Q: What is the target?

A: A bacterial DUF6933 domain-containing protein, or possibly one domain of it.

Q: We start from these sequences.

Target: MVIVRATRKLLQRLGPVSAVEEQESTSLLGDWYATLLPWRPRQVALLVSQTTLLPVLMPLAPAATLLDRFPEHLAAVLRAHKVPETVVQSEAAETADYTLATTASRSLTGSMNEFAYLAQAHRVADRNPDLLALSLQLATVPCGPLYPRHVSPDRELTALLQNVT

The 68-residue minibinder: MTEEEYKVFIKFLKKHFPQSAEQIEKVYKEAGGKLTPELSAKFGRDADWFADQLPEFRKIIEEVRKKQ

Structure prediction before any mutation:
Amino acid sequence: MVIVRATRKLLQRLGPVSAVEEQESTSLLGDWYATLLPWRPRQVALLVSQTTLLPVLMPLAPAATLLDRFPEHLAAVLRAHKVPETVVQSEAAETADYTLATTASRSLTGSMNEFAYLAQAHRVADRNPDLLALSLQLATVPCGPLYPRHVSPDRELTALLQNVT
Amino acid sequence: MTEEEYKVFIKFLKKHFPQSAEQIEKVYKEAGGKLTPELSAKFGRDADWFADQLPEFRKIIEEVRKKQ
């Protein structure tokens, strides 16, 4: 089970949040912070892991199915990061059972906004980016909140996986 | 990385990556407000990442490097 914490901009496309939300995500990657990138002609959703800051970019449309489609997109990103298939399937299964909520952390919202800027900057150079490839590229960014630890989301993910073995 | 390169790097980060700027300034201050050899290498790799990925920063940092 995971809590997806969406910005107001994204919630306008997904519909209202439940009045009751789960207390904690049970997944390894924690809550997912989500926002809309208003790219044309195709809008994109950006999701960022609470525990690793791992970014996932995926098509927004159709918005009604966004979070139903997220487990498959997450699984593809995790496989590209060479995550063991048992962990990939476990995280995808946890993510399929979701609760939609508002954002709660200023730091995670700040990191999400920094990722949105990075993604937009890459789009200026490539108007139709491969979203899986861009997700992998963005995962190498030196992130302020990760600086005392493993610095980038991909390294943070690798370290997290070593701890579950 | 030189101290001049650090100045333009932190200025760029404050504009677009304020959380990274905050953390990098904290580390710089804890080291005595100077680039030690270790920080020069670490911040240099980070700056190279941003220069590779972001043409706006590439232009800024390359101009500084030409003057050195």

Where is the site?

A: It spans the target's helical residues from S107 to H122 and a partly looped stretch from Q137 to V151. Every residue we discuss above 100 is the target's; the rest are the binder's. All structures and binding outcomes here are computed, not measured.

Q: Each mutant is compared with the template, the best design so far. Is F17Y/Q53I an upgrade or a downgrade?

A: A large predicted downgrade. Loop residue 17 still lies against E114, Y117 and L118, but I53 in helix 3 loses glutamine's hydrogen bonds to H122 and Q137. Either those losses or the added hydroxyl at 17 could be responsible.

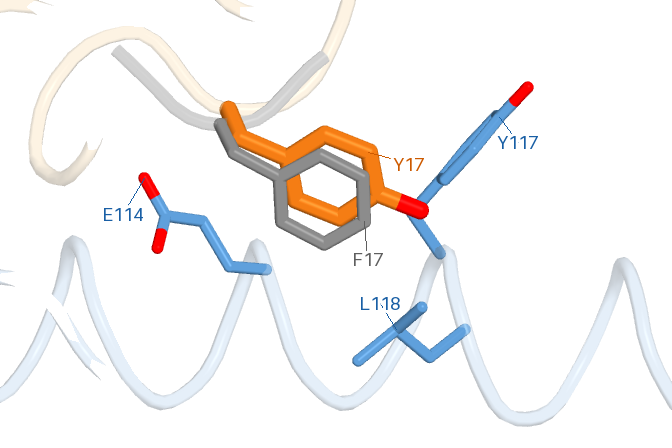
F17Y beside E114, Y117 and L118, with the old side chain gray, the new one orange and target residues blue. In every panel, a dashed line is a polar contact in that particular model; the text follows the consensus of the predictions, so the two can differ.

Q: Is E56Y an improvement over the template?

A: No, it is predicted to be on par. E56 in helix 4 hydrogen-bonds to Y117, while tyrosine finds no lasting contact, so that bond seems dispensable.

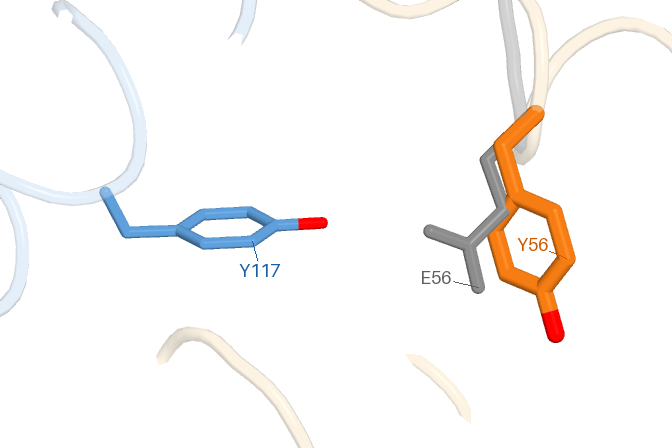
E56Y near the target's Y117.

Q: How does Q23E look for binding?

A: Promising: predicted binding improves, and this becomes the template. The helix 2 side chain gains a negative charge but touches G144, Y147 and P148 as before, so the contacts don't explain the gain.

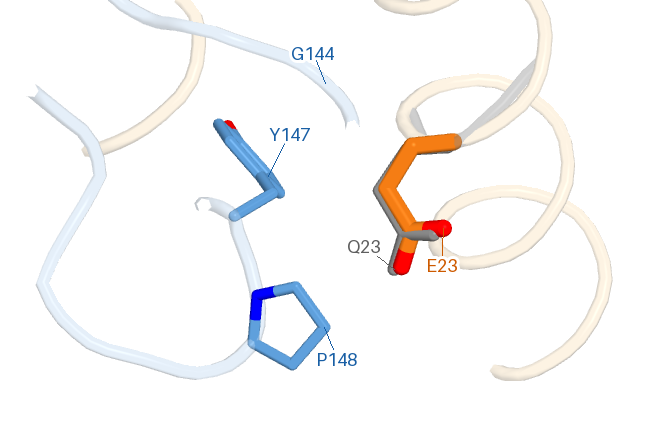
Q23E with G144, Y147 and P148.

Q: Does Q53F raise, lower or preserve binding?

A: It preserves predicted binding. The ring gives up the hydrogen bonds to H122 and Q137 but rests against both, plus L118 and L138. Added nonpolar contact may offset the lost bonds.

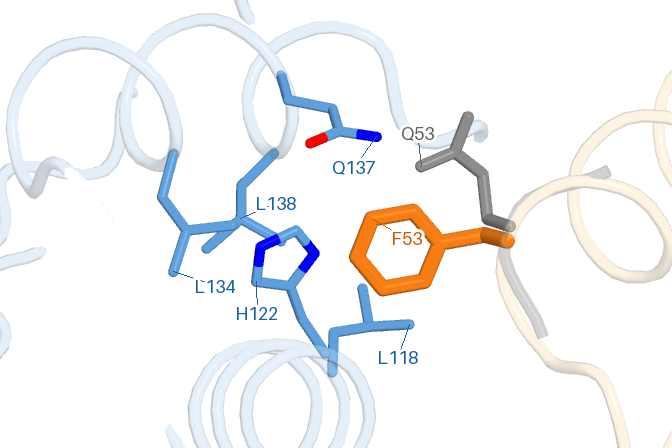
Q53F among L118, H122, Q137 and L138.

Q: Is F12I an upgrade or a downgrade?

A: A downgrade in the model. F12 in helix 1 only grazes Y117, and isoleucine makes no stable target contact. Elsewhere, Q19 loses a hydrogen bond to S107 and E23 slips off Y147, suggesting that the ring helps position the binder's helices.

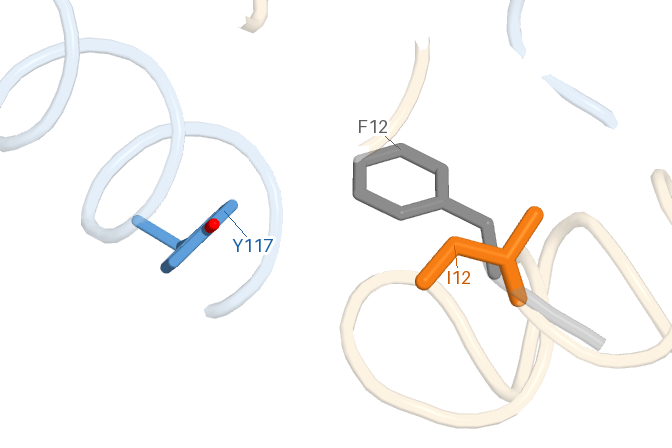
F12I near Y117.

Q: Does Q19M/S20V improve on the template?

A: Yes, a predicted improvement, and both mutations are kept. In helix 2, M19 drops the hydrogen bonds to S107 and S111 but stays against S107, G110 and E114. V20 trades serine's bond to the G144 backbone for contact with P142 and C143. Burying nonpolar surface may pay better here, though neither mutation can take sole credit.

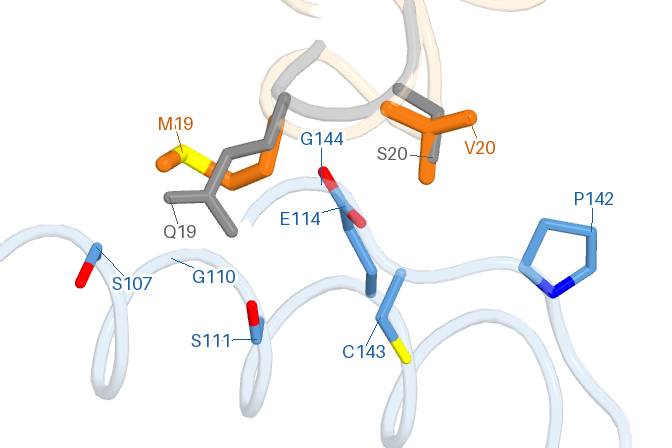
Q19M/S20V with S107, G110, S111, E114, P142, C143 and G144.

Q: How does H16F/V20Q look?

A: Poor; modeled binding deteriorates. F16 in helix 1 meets Y117 as histidine does. Q20 keeps valine's contacts and bonds to the G144 backbone, and E22 gains a salt bridge with R106. Shedding water from a polar group at 20 may cost more than its bond returns, but H16F could also be at fault.

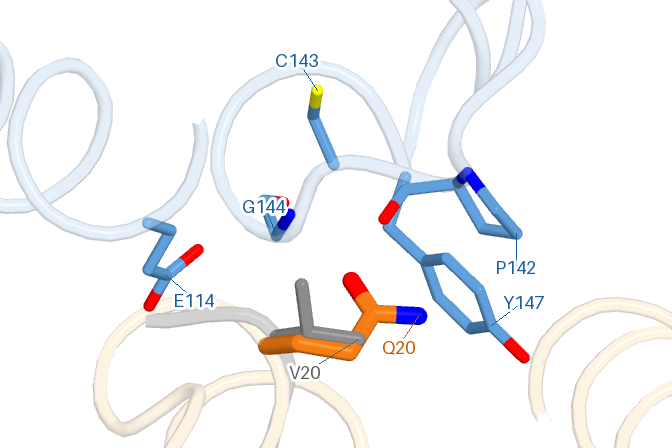
V20Q beside P142, C143, G144 and Y147.

Q: Does F12L/P18G/F50M raise, lower or preserve binding?

A: It lowers predicted binding sharply. L12 has no lasting target contact, and G18 swaps proline's packing against E114 for a backbone hydrogen bond. M50 in helix 3 loses the ring's hold on V141 and P142, while F17 leaves L118. Removing two aromatic rings and a rigid proline plausibly loosens both fold and interface.

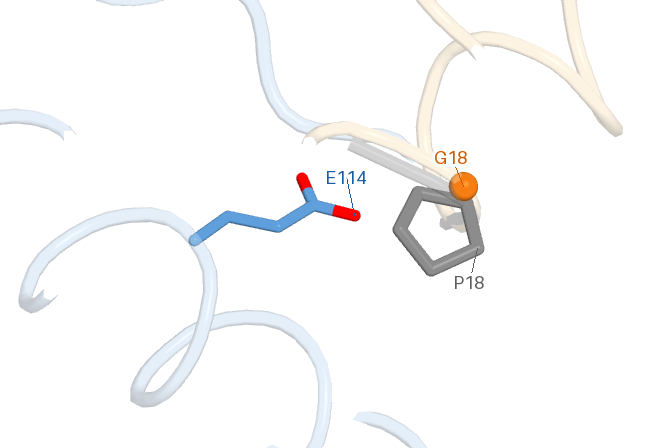
P18G next to E114.

Q: Is V20L/W49K/L54I an upgrade or a downgrade?

A: A predicted upgrade, and all three enter the template. The longer L20 reaches P142, G144 and Y147. Loop residue 54 shifts from Y117 and L118 to L118 and A121. In helix 3, K49 touches only P142, giving up tryptophan's hydrogen bonds to T140 and its contact with L118 and V141, while Q53 moves against L118. A better fit around 20, 53 and 54 may outweigh that loss.

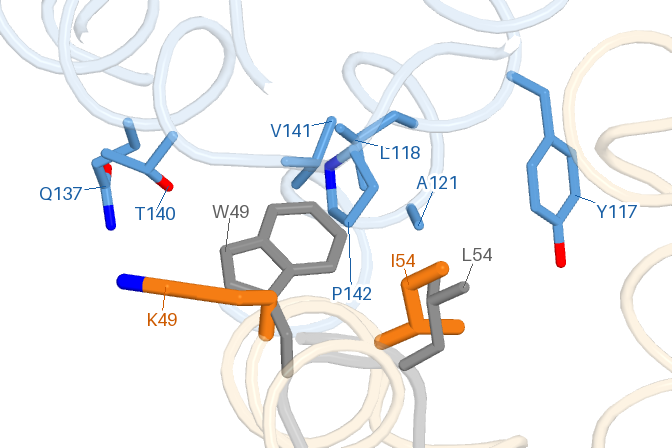
W49K/L54I with Y117, L118, A121, T140, V141 and P142.

Q: Is F17N/L20W/K42L an improvement?

A: No, it is predicted to be a big step backward. No reliable bound arrangement emerges, so the new contacts are unknown. Asparagine removes the ring lying on Y117 and L118, tryptophan may crowd the space by P142, and leucine replaces a helix 3 lysine touching Y147. Any of these could matter.

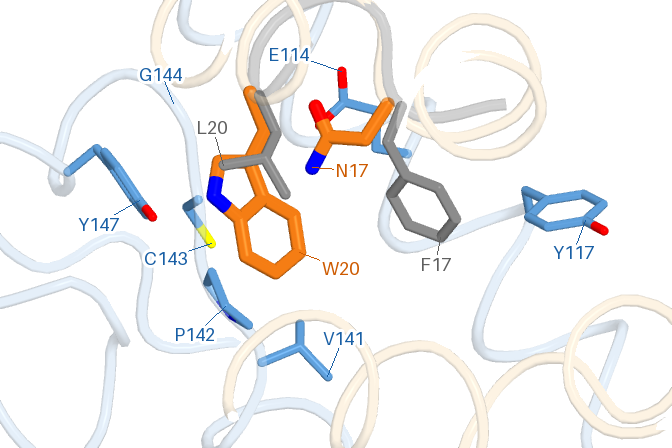
L20W and F17N laid onto the template's pose, near E114, Y117, P142, G144 and Y147.

Q: How does P18D/L20Y/I54F look?

A: Very poor; predicted binding falls steeply, and again the binder's placement is uncertain. D18 would bring a negative charge near E114, and the rings at 20 and 54 may be too bulky for spots that suit leucine and isoleucine.

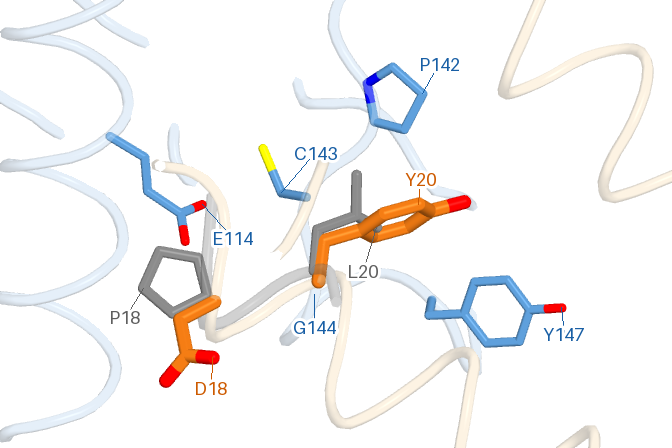
L20Y and P18D with E114, P142, G144 and Y147.

Q: Does P18V/K49F/Q53A raise, lower or preserve binding?

A: It lowers it in the model. V18 exchanges packing against E114 for a backbone bond, and F49 spreads over L118, T140, V141 and P142. A53 loses glutamine's hydrogen bonds to H122, T140 and the Q137 backbone, and hardly reaches the target. Unlike phenylalanine, alanine offers little in their place, which may contribute.

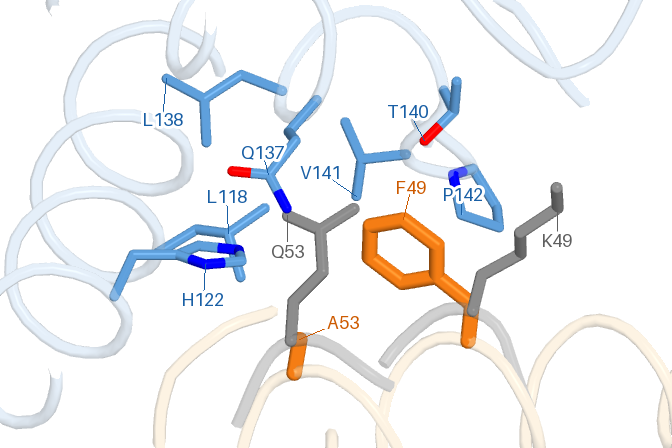
Q53A and K49F with L118, H122, Q137, T140, V141 and P142.

Q: Is M19H/K42R/Q53N an upgrade or a downgrade?

A: Neither; a sideways move is predicted. H19 leaves S107, G110 and E114 for G144 and P145. R42 adds a hydrogen bond to Y147, though V27 and F43 lose touch with that ring. The shorter N53 bonds to H122 and Q137 but misses L118 and T140. Gains and losses seem to cancel.

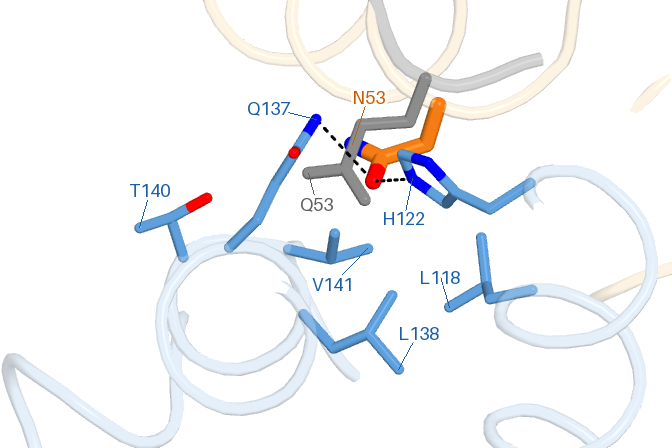
Q53N with L118, H122, Q137 and T140.

Q: Does I24T improve on the template?

A: No, computed binding is level. I24 in helix 2 rests against Y147, which the smaller threonine only brushes. Other side chains surrounding that ring may cover the loss.

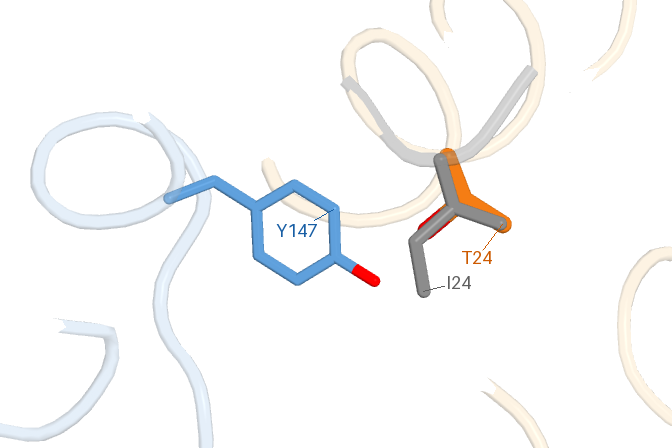
I24T beside Y147.

Q: How does M19N/K42R/K49R look?

A: Unremarkable, with predicted binding about unchanged. N19 replaces methionine's contact with S107 and G110 by hydrogen bonds to S111 and the S107 backbone. R42 bonds to Y147, and R49 to the T140 backbone. However, R49 sits near the like-charged R155, and F43 leaves Y147, possibly offsetting the new bonds.

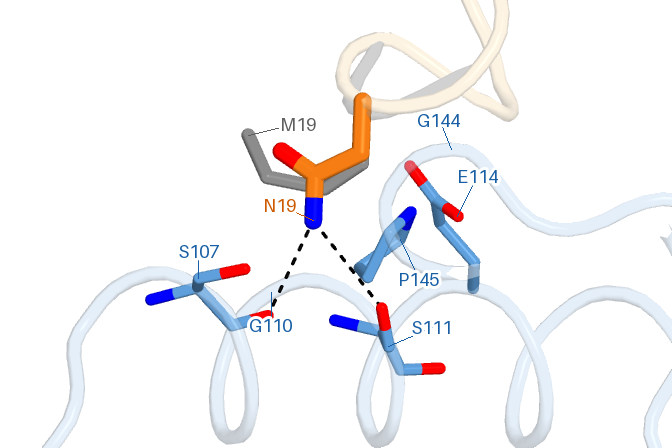
M19N with S107, G110, S111 and E114.

Q: Does F50Y/I54T raise, lower or preserve binding?

A: It preserves it, by prediction. Y50 keeps the ring against V141 and P142 and adds a hydrogen bond to the P142 backbone. T54 retains A121 but loses L118, while P55 gains contact with V124, perhaps compensating.

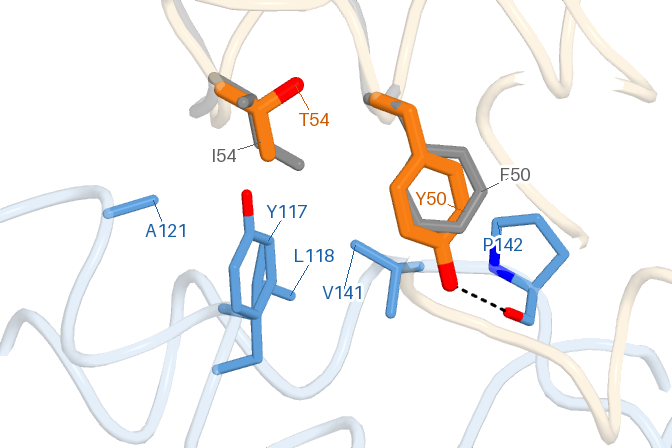
F50Y/I54T with L118, A121, V141 and P142.

Q: Is F50Y alone an upgrade or a downgrade?

A: Neither, in the model. The same packing and backbone bond appear, so the hydroxyl seems to add little beyond the ring. This also suggests that I54T is roughly neutral alongside Y50.

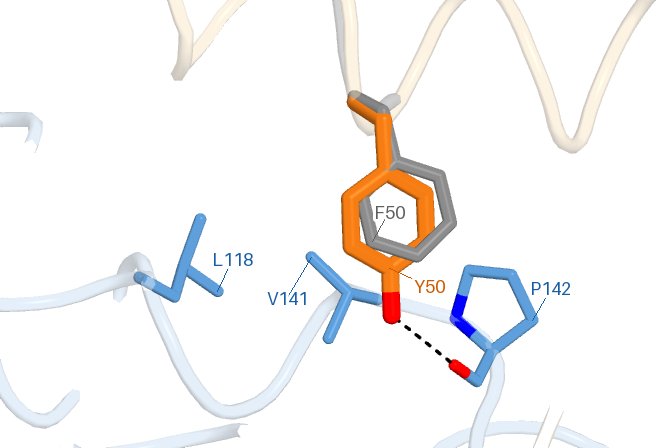
F50Y with L118, V141 and P142.

Q: Is M19N/I24M/Q53N an improvement?

A: No, a predicted step backward. N19 touches only E114, this time without bonds to S107 or S111. M24 merely skims Y147, and N53 bonds to H122 and Q137 but not T140. Both asparagines appear in neutral mutants, so I24M or the accumulated small losses may be responsible.

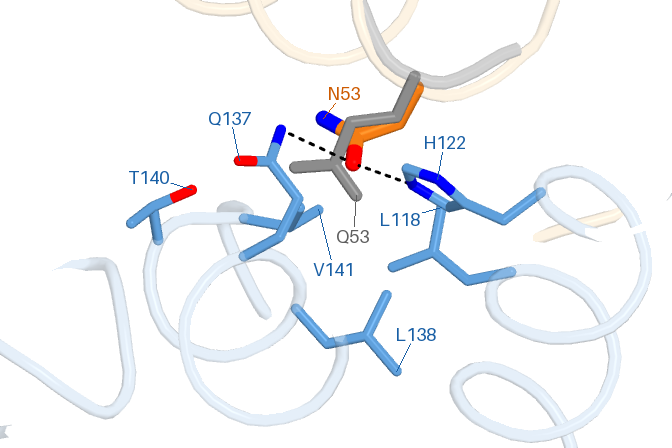
Q53N among L118, H122, Q137 and T140.

Q: Which design is best overall?

A: The template carrying Q19M/S20L/Q23E/W49K/L54I. It is predicted to bind far better than the start, with a confidently modeled interface.

Its sequence: MTEEEYKVFIKFLKKHFPMLAEEIEKVYKEAGGKLTPELSAKFGRDADKFADQIPEFRKIIEEVRKKQ

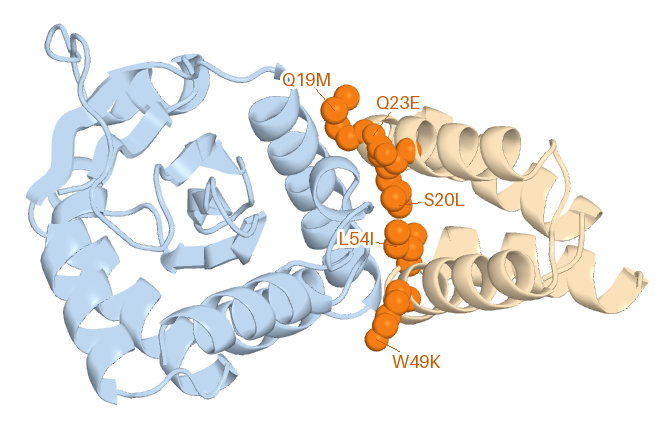
The final complex, with the target pale blue, the binder pale orange and side chains that differ from the start as orange spheres.

Q: What does this target want from a binder?

A: The predictions favor nonpolar cover on two patches. On the helix bearing E114, Y117 and L118, that means F17 and P18, flanked by M19 and I54. Around V141, P142 and Y147, it means an aromatic ring at 50, either phenylalanine or tyrosine, and a medium aliphatic side chain such as leucine at 20. Y147 is further enclosed by E23, I24, V27, K42, F43 and D46, which hydrogen-bonds to it.

They also favor glutamate over glutamine at 23, phenylalanine at 12, and a side chain at 53 that engages H122 and Q137 through hydrogen bonds or broad packing. Positions 19, 42, 49 and 56 appear more forgiving.

The predictions argue against large rings at 20, replacing F17 or P18, and cutting 53 down to alanine, although that evidence comes from combined mutations. Extra hydrogen bonds alone give no dependable predicted gain.